# A nanobody interface with a bacterial peptidase M23 domain-containing protein

The target is a bacterial peptidase M23 domain-containing protein.

Target sequence: MTQPARGKLVQRFGQDTKTGSSAKGATFETRLRAQVVAPFDGKVVFAGPFKGYGQILIIQHGDAYHTLLAGIARVDATLGQLLLAGEPVGVMGSQEAGTRLYVEVRRKGQPVNPLPWFTAARDKVRG

Starting nanobody, numbered sequentially along the chain: QVQLQESGGGLVQAGGSLRLSCAASGNISSTDLMGWYRQAPGKEREFVAAILGNTFKLYADSVKGRFTISRDNAKNTVYLQMNSLKPEDTAVYYCASLSSGYWGQGTQVTVSS

Predicted starting complex, target first:
């Protein structure tokens, strides 16, 4: 349930990219100024701007999991901040170019399909 | 406690290369997000590169294509290979465990024109 922002899935994990590699995350097309939330309880371990990709936020969830969120227009969370699932962490852009949110989930550093984790793991990751 | 020790800094001519090392004295999880930051005199500390596991790597735009971050978990060490160095790369370089909040003391890199 705790998808980081409301939106349509426009790229699936494992889908071929234009560079010939497989996608390591999922991309969502959001509404303008969509709220971005933490998908699980965690700690912010990186927040910063990236040329061409908006802001990037990385959240550590316990010992083994990380979520990377990219394409955020404004990140409101700060390095070291503890987050609860569903807590607002930023907003998507006010123009069409700023409405693609890239989501990557990594287990022990390896990318995994994020979609099952949003619906199946919501209550299990909380603790 | 974890202590981080940088090494490999020094004086190098523009266009040259250096390899920085960051050795940890305690256990750092292979899932810790490790990073390199740098600070030039009179400037704020800025992000250079980060690595999660051995496969996820993130670089500042100013160093993309020239710097490579890597780690050797058996040696508990993170590396920064710096190629095609420019005078603007002159700074103190700091290693950090971003997951744990530990920072090294820094190593000076000076690139002469």
């Amino acid at each position: 349930m705790t998808q980081p922002a409301r939106g349509k899935l426009v790229q699936r994990f494992g889908q071929d990219t234009k560079t010939g590699s497989s996608a390591k995350g999922a991309t969502f097309e959001t509404r303008l100024r969509a709220q971005v939330v933490a998908p699980f309880d965690g700690k912010v371990v990186f927040a910063g701007p990236f040329k061409g990709y908006g802001q990037i936020l990385i959240i550590q969830h316990g010992d083994a999991y990380h979520t990377l969120l990219a394409g955020i227009a404004r990140v409101d969370a700060t390095l070291g901040q503890l987050l609860l699932a569903g807590e607002p962490v930023g907003v998507m852009g006010s123009q069409e170019a700023g409405t693609r949110l890239y989501v990557e989930v990594r287990r022990k550093g390896q990318p995994v399909n994020p979609l099952p984790w949003f619906t199946a793991a919501r209550d299990k990751v909380r603790g | 406690q974890v202590q981080l020790q940088e090494s490999g800094g020094g004086l190098v001519q523009a266009g040259g290369s250096l390899r920085l090392s960051c050795a940890a004295s305690g256990n750092i999880s292979s899932t810790d997000l490790m990073g390199w930051y740098r600070q030039a005199p009179g400037k704020e500390r800025e992000f250079v590169a980060a690595i999660l596991g051995n496969t996820f790597k993130l670089y500042a735009d100013s160093v993309k294509g020239r710097f490579t971050i890597s780690r050797d978990n058996a040696k508990n060490t993170v590396y920064l290979q710096m190629n095609s160095l420019k005078p603007e790369d002159t700074a103190v370089y700091y290693c950090a465990s971003l997951s744990s909040g530990y920072w090294g003391q820094g190593t000076q890199v000076t690139v002469s024109s």

All structures and binding effects described here are a model's predictions, plausible but not measured.

## The CDR1 and CDR2 loops

Trial 1 makes the swap N54T in the binder's CDR2, and it is predicted to be tolerated. Neither asparagine nor threonine holds a steady contact with the target. A few contacts elsewhere lapse, including the hydrogen bond from binder T55 to target R106, with no evident net cost. The starting sequence remains the working design.

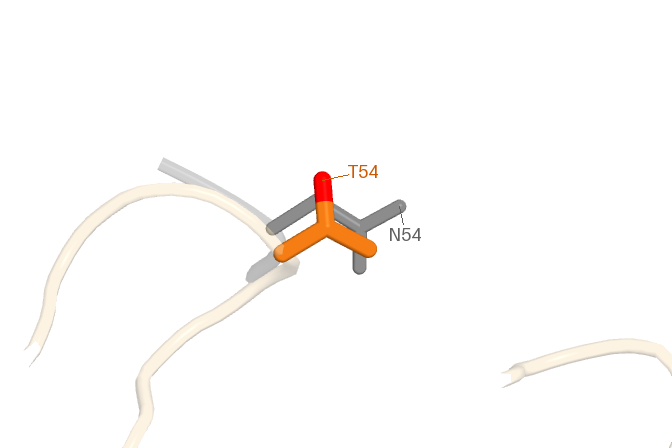
N54T, with no target residue near enough to draw; close-ups show the old side chain in gray, the new in orange and target residues in blue. Throughout, dashed lines are the polar contacts of just the one model drawn; the description keeps to bonds found in a majority of the models.

Trial 2, T31H in CDR1, leaves predicted affinity about the same. The threonine hydrogen-bonds to target H66 and the backbone of D63, and rests against K108. Histidine gives up those bonds but keeps the K108 contact and bonds to that residue's backbone. One polar arrangement seems to stand in for another, and T31 stays.

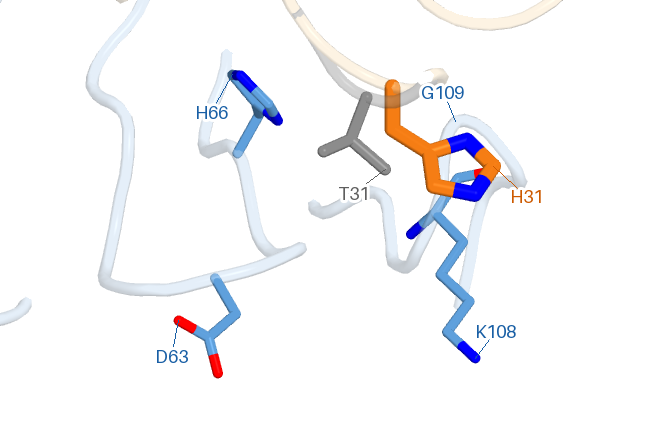
T31H with target D63, H66, K108 and G109.

In trial 3, the CDR2 swap L58E gives a much poorer predicted binder. The leucine lies against target F46 and F50, whereas the glutamate variant has no reliable pose. Pressing a carboxylate against these aromatic rings probably costs it water without supplying a charged partner. The swap is dropped.

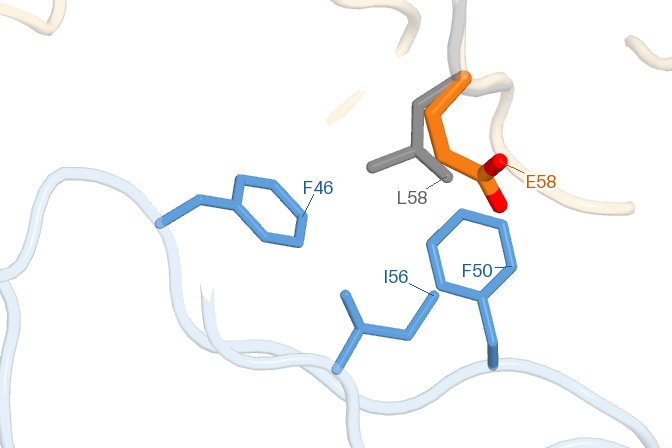
L58E, overlaid on the earlier pose, with target F46, F50 and I56.

## Contacts across the three loops

Trial 4 combines L52T and F56I in CDR2 with S99H in CDR3, and predicted affinity decreases sharply. In the working design, L52 meets target H66 and R106, F56 covers target I58, L68 and R106, and S99 hydrogen-bonds to target K43 and Q60. The variant cannot be placed confidently. Shrinking two hydrophobic side chains may leave gaps, but no single swap can be blamed, and none is kept.

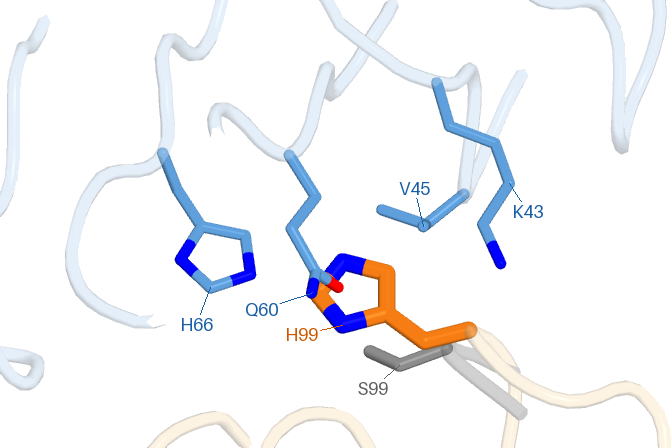
S99H, overlaid on the earlier pose, with target K43, V45, Q60 and H66.

Trial 5 pairs Y59I in CDR2 with L98V in CDR3 and is computed to be unfavorable. Binder Y59 only grazes target F50, and L98 only brushes target V45 and F46. Such light contacts do not explain why the variant's pose becomes uncertain. Both swaps are discarded.

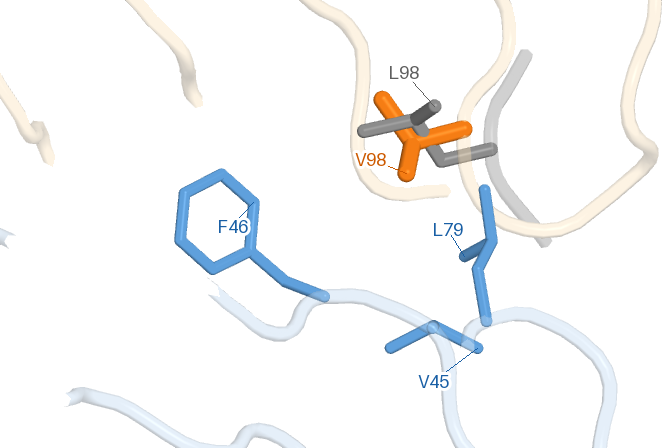
L98V with target V45, F46 and L79.

With T31L, L33Y and L98S, the design in trial 6 is expected to be a far weaker binder. No dependable pose emerges. Leucine removes the hydroxyl of binder T31, tyrosine puts a large, polar-tipped ring where the CDR1 residue L33 meets target V45, and serine shortens position 98. Any of these could contribute, and the set is rejected.

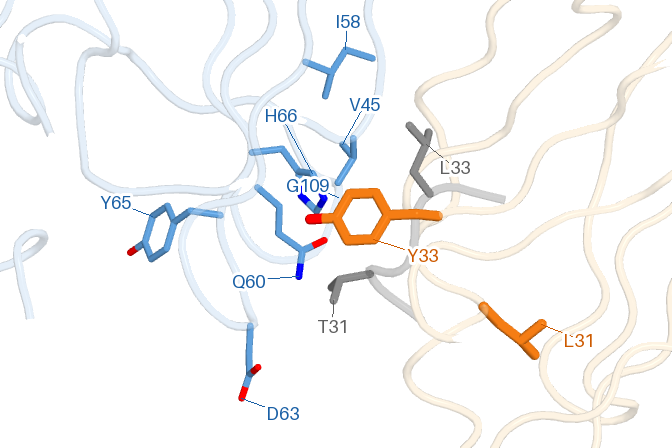
L33Y and T31L, overlaid on the earlier pose, with target residues including V45, I58, D63 and H66.

Trial 7 introduces T31I, L52R and Y59H, which together are predicted to be severely damaging. Binder L52 normally sits against target H66 and R106, so arginine would bring one positive charge close to another. Repulsion is plausible, though the accompanying swaps and the lack of a trustworthy pose leave the cause open. The working design is unchanged.

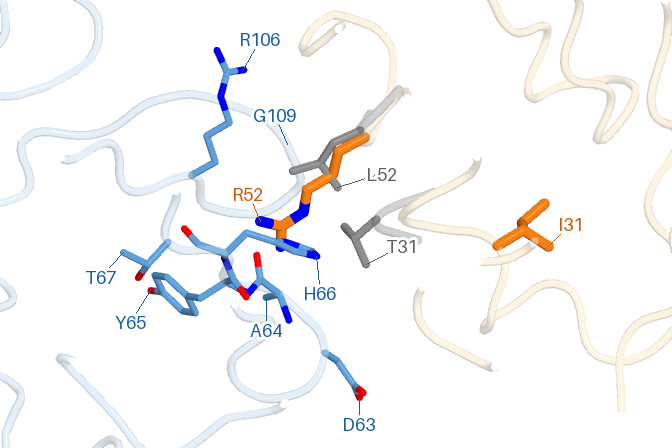
L52R and T31I, overlaid on the earlier pose, with target residues including D63, H66, R106 and G109.

## Around target K24 and R106

In trial 8, the CDR2 swap is T55D, and predicted affinity increases. Threonine offers a hydrogen bond to target R106, while aspartate forms salt bridges with both R106 and K24. Elsewhere, binder S99 gains a bond to target H66, T31 loses its bonds to target D63 and H66, and F56 leaves target I58. Matching a negative charge to this basic pair apparently outweighs the losses. D55 enters the working design.

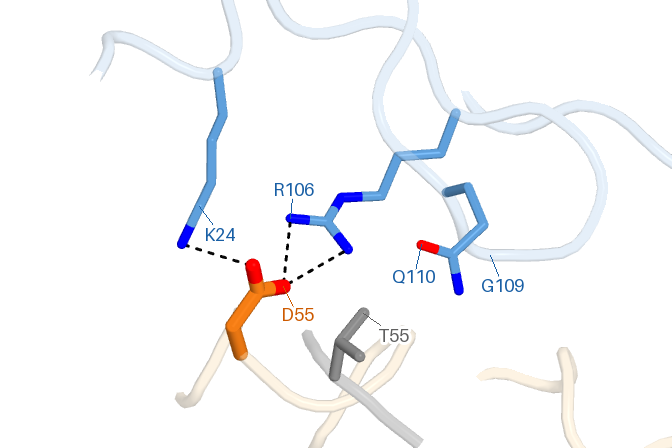
T55D with target K24, R106, G109 and Q110.

Trial 9 tests L52W, which is computed to be strongly unfavorable. The leucine fits against target H66 and R106, and its backbone now hydrogen-bonds to R106. With tryptophan, the model finds no convincing pose. The indole is probably too bulky for this space, so L52 stays.

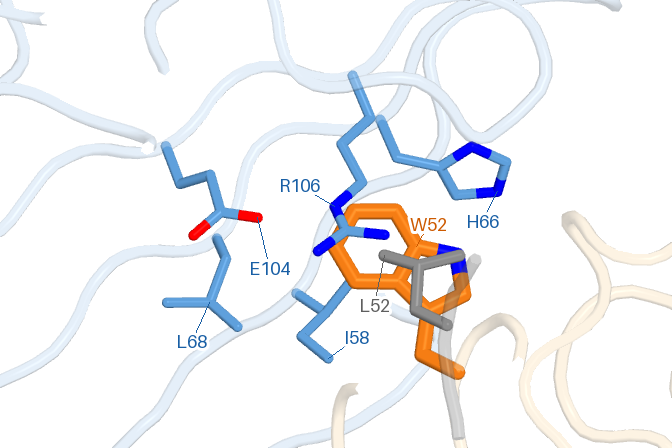
L52W with target I58, H66, L68, E104 and R106.

Trial 10 brings together T31D, F56W and S99T, giving a much poorer predicted binder. At this stage T31 touches target K108 and G109, F56 touches L68, and S99 bonds to H66. The new contacts cannot be read from the uncertain pose. Tryptophan may crowd the surface near target L68, but its effect cannot be separated from the other swaps. All are set aside.

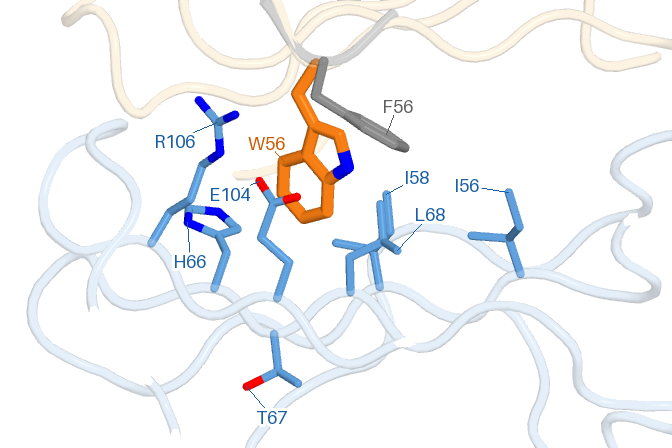
F56W with target residues including I56, I58, L68 and R106.

## The patch around target V45 and F46

The pair L58I and L98T in trial 11 is predicted to be advantageous. Isoleucine keeps the leucine's contacts with target F46 and F50 but loses target I56, which binder F56 picks up along with F50. Where L98 hardly reached the target, threonine hydrogen-bonds to the backbone of V45 and nestles against V45 and L79. Its hydroxyl and methyl groups seem suited to a strand edge that offers both polar and nonpolar partners, although neither swap is tested alone. Binder S99 also trades its bond to target H66 for a backbone bond to K43. Both swaps join the working design.

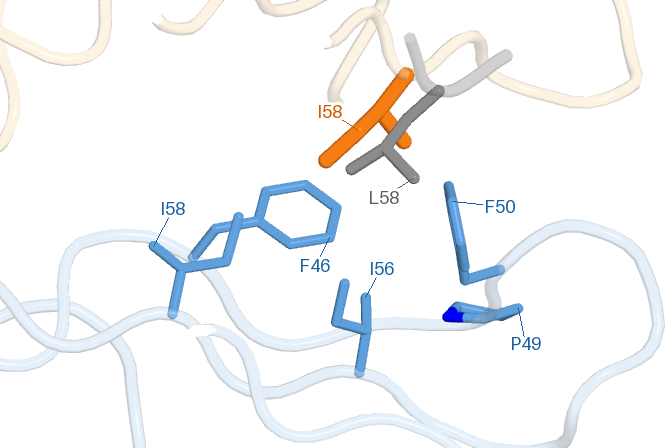
L58I with target F46, P49, F50, I56 and I58.

Trial 12 makes the swap L33F, and the result is expected to be a weaker binder. Leucine contacts target V45 and I58, and phenylalanine extends this to F46 and H66. However, binder T98 loses its bond to target V45 and its contact with L79, while binder D32 replaces T31 against target K108. In this setting the larger ring may unsettle its neighbors more than its added packing repays. L33 is retained.

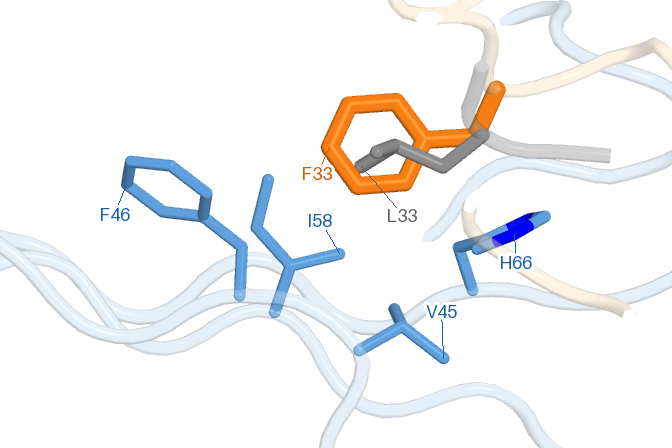
L33F with target V45, F46, I58 and H66.

## CDR3 and its neighbors

Trial 13 combines N54T with S99Y, and predicted affinity is essentially unchanged. Binder position 54 still has no steady partner. Tyrosine keeps the serine's backbone bond to target K43 and exchanges its bond to Q60 for packing across K43, V45, Q60 and G62. Binder D32 now bonds to Q60, and T31 regains the backbone of target D63. The broader contact brings no clear gain, and the pair is not adopted.

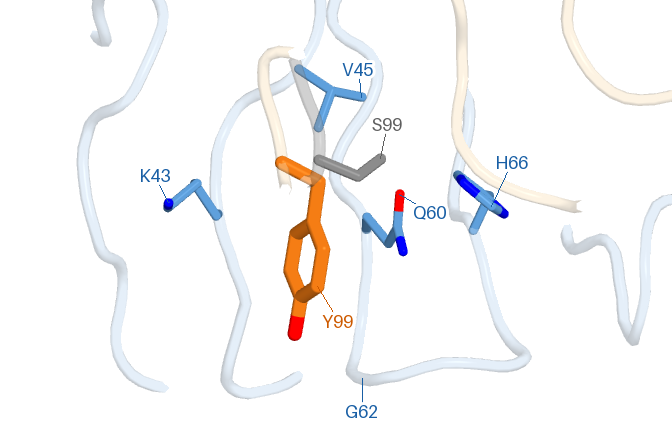
S99Y with target K43, V45, Q60, G62 and H66.

Trial 14 applies S99Y alone, and predicted affinity decreases steeply. The serine's bonds to target K43 and Q60 give way to a pose too uncertain to interpret. Only the absence of N54T separates this variant from the previous one, so threonine at 54 appears to help the design accommodate the tyrosine. The contacts do not show how. S99 stays.

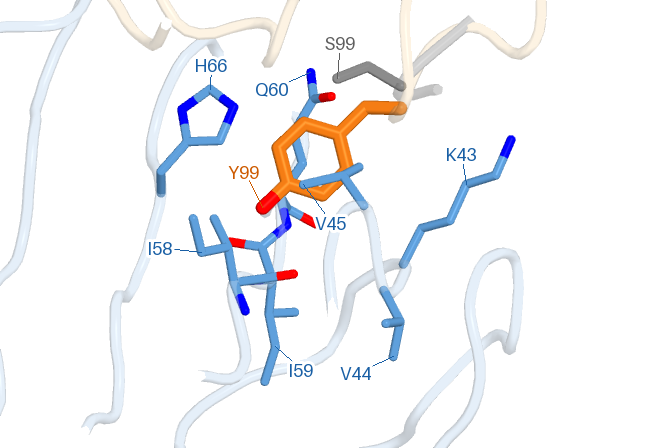
S99Y, overlaid on the earlier pose, with target residues including K43, V45, Q60 and H66.

In trial 15, D32S, L52T and G101Y are computed to be highly unfavorable together. Binder D32 in CDR1 and G101 in CDR3 only skim target Q60 and K43, respectively, while L52 makes firmer contact with H66 and R106. The variant has no credible pose. L52T also appears in trial 4, which casts suspicion on it without isolating it. Nothing is carried forward.

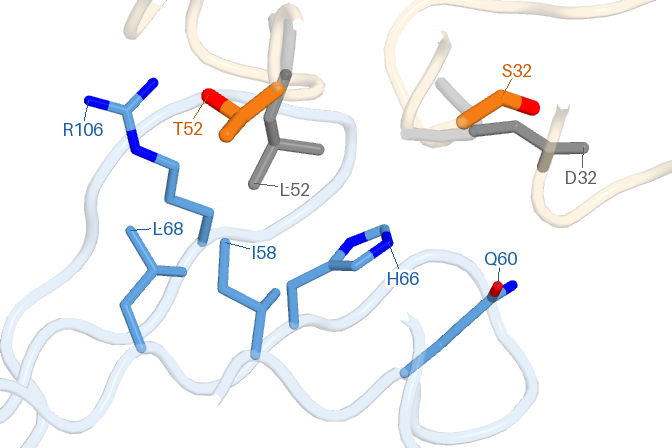
L52T and D32S, overlaid on the earlier pose, with target I58, Q60, H66, L68 and R106.

Trial 16 makes the swaps I58L, T98A and G101R, and this variant is expected to be a far weaker binder. Its placement is unreliable. Leucine has already served against target F46 and F50, so the other swaps are likelier causes. Alanine lacks the hydroxyl for bonding to the target V45 backbone, and arginine adds bulk and positive charge near target K43. The working design stands.

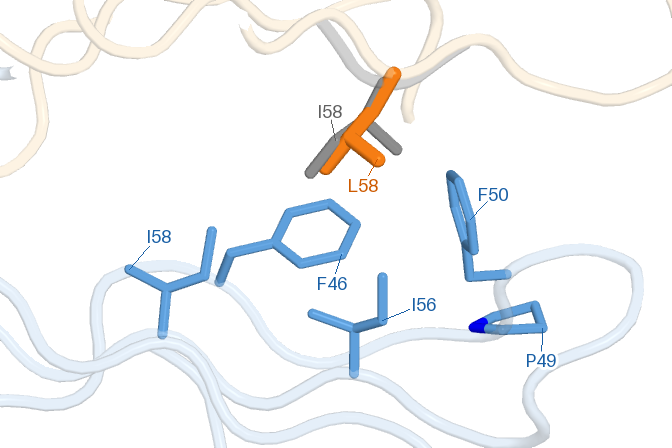
I58L with target F46, P49, F50, I56 and I58.

Trial 17 combines L33F, N54T and S99Y, producing a better predicted binder. F33 adds target F46 to the leucine's contacts with target V45 and I58. Y99 keeps the backbone bond to target K43 and spreads over K43, V45, Q60 and G62, while binder D32 takes over the bond to Q60. T54 still has no steady contact. Only L33F distinguishes this variant from trial 13, so a swap predicted to be damaging alone is advantageous here. Binder T98 keeps its hold on target V45 and L79 this time, which may explain the difference. All three swaps are kept.

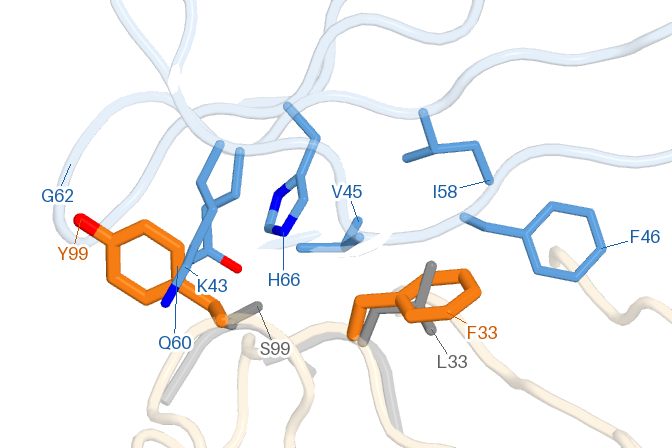
S99Y and L33F with target K43, V45, F46, I58, Q60, G62 and H66.

## What the target wants from a binder

The best design overall comes from trial 17 and carries L33F, N54T, T55D, L58I, L98T and S99Y. It has a confidently modelled interface and is expected to be a much stronger binder than the starting nanobody.

Final sequence: QVQLQESGGGLVQAGGSLRLSCAASGNISSTDFMGWYRQAPGKEREFVAAILGTDFKIYADSVKGRFTISRDNAKNTVYLQMNSLKPEDTAVYYCASTYSGYWGQGTQVTVSS

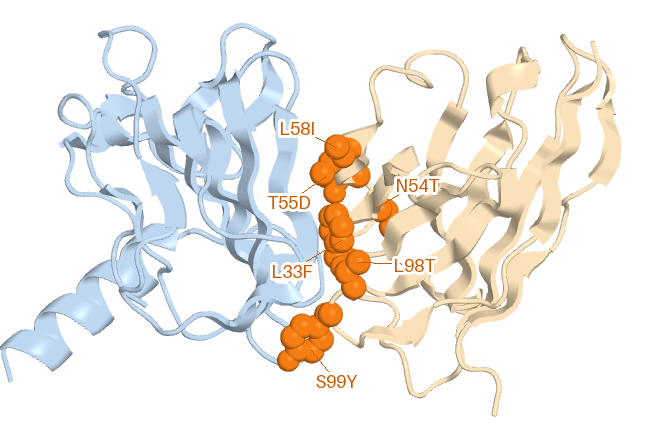
The final complex, with the target in pale blue, the binder in pale orange and side chains that differ from the start as orange spheres.

The predictions favor hydrophobic cover for the target's V45, F46, F50, I56, I58 and L68. Binder F33, F56, I58 and framework residue F47 supply it, along with a medium-sized leucine at 52 against target H66, L68 and R106.

Around that core, they favor specific polar partners: aspartate at binder position 55 for target K24 and R106, and threonine at 98 for the V45 backbone, the latter supported only in combination with L58I. Binder position 99 contributes a backbone bond to target K43, D32 bonds to Q60, and position 31, beside K108, accepts threonine or histidine.

The predictions argue against glutamate at binder position 58 and tryptophan at 52, and no variant that replaces L52 or F56 fares well. They also disfavor introducing F33 or Y99 singly. These aromatic side chains improve predicted binding only as a pair, in a design that also carries T54.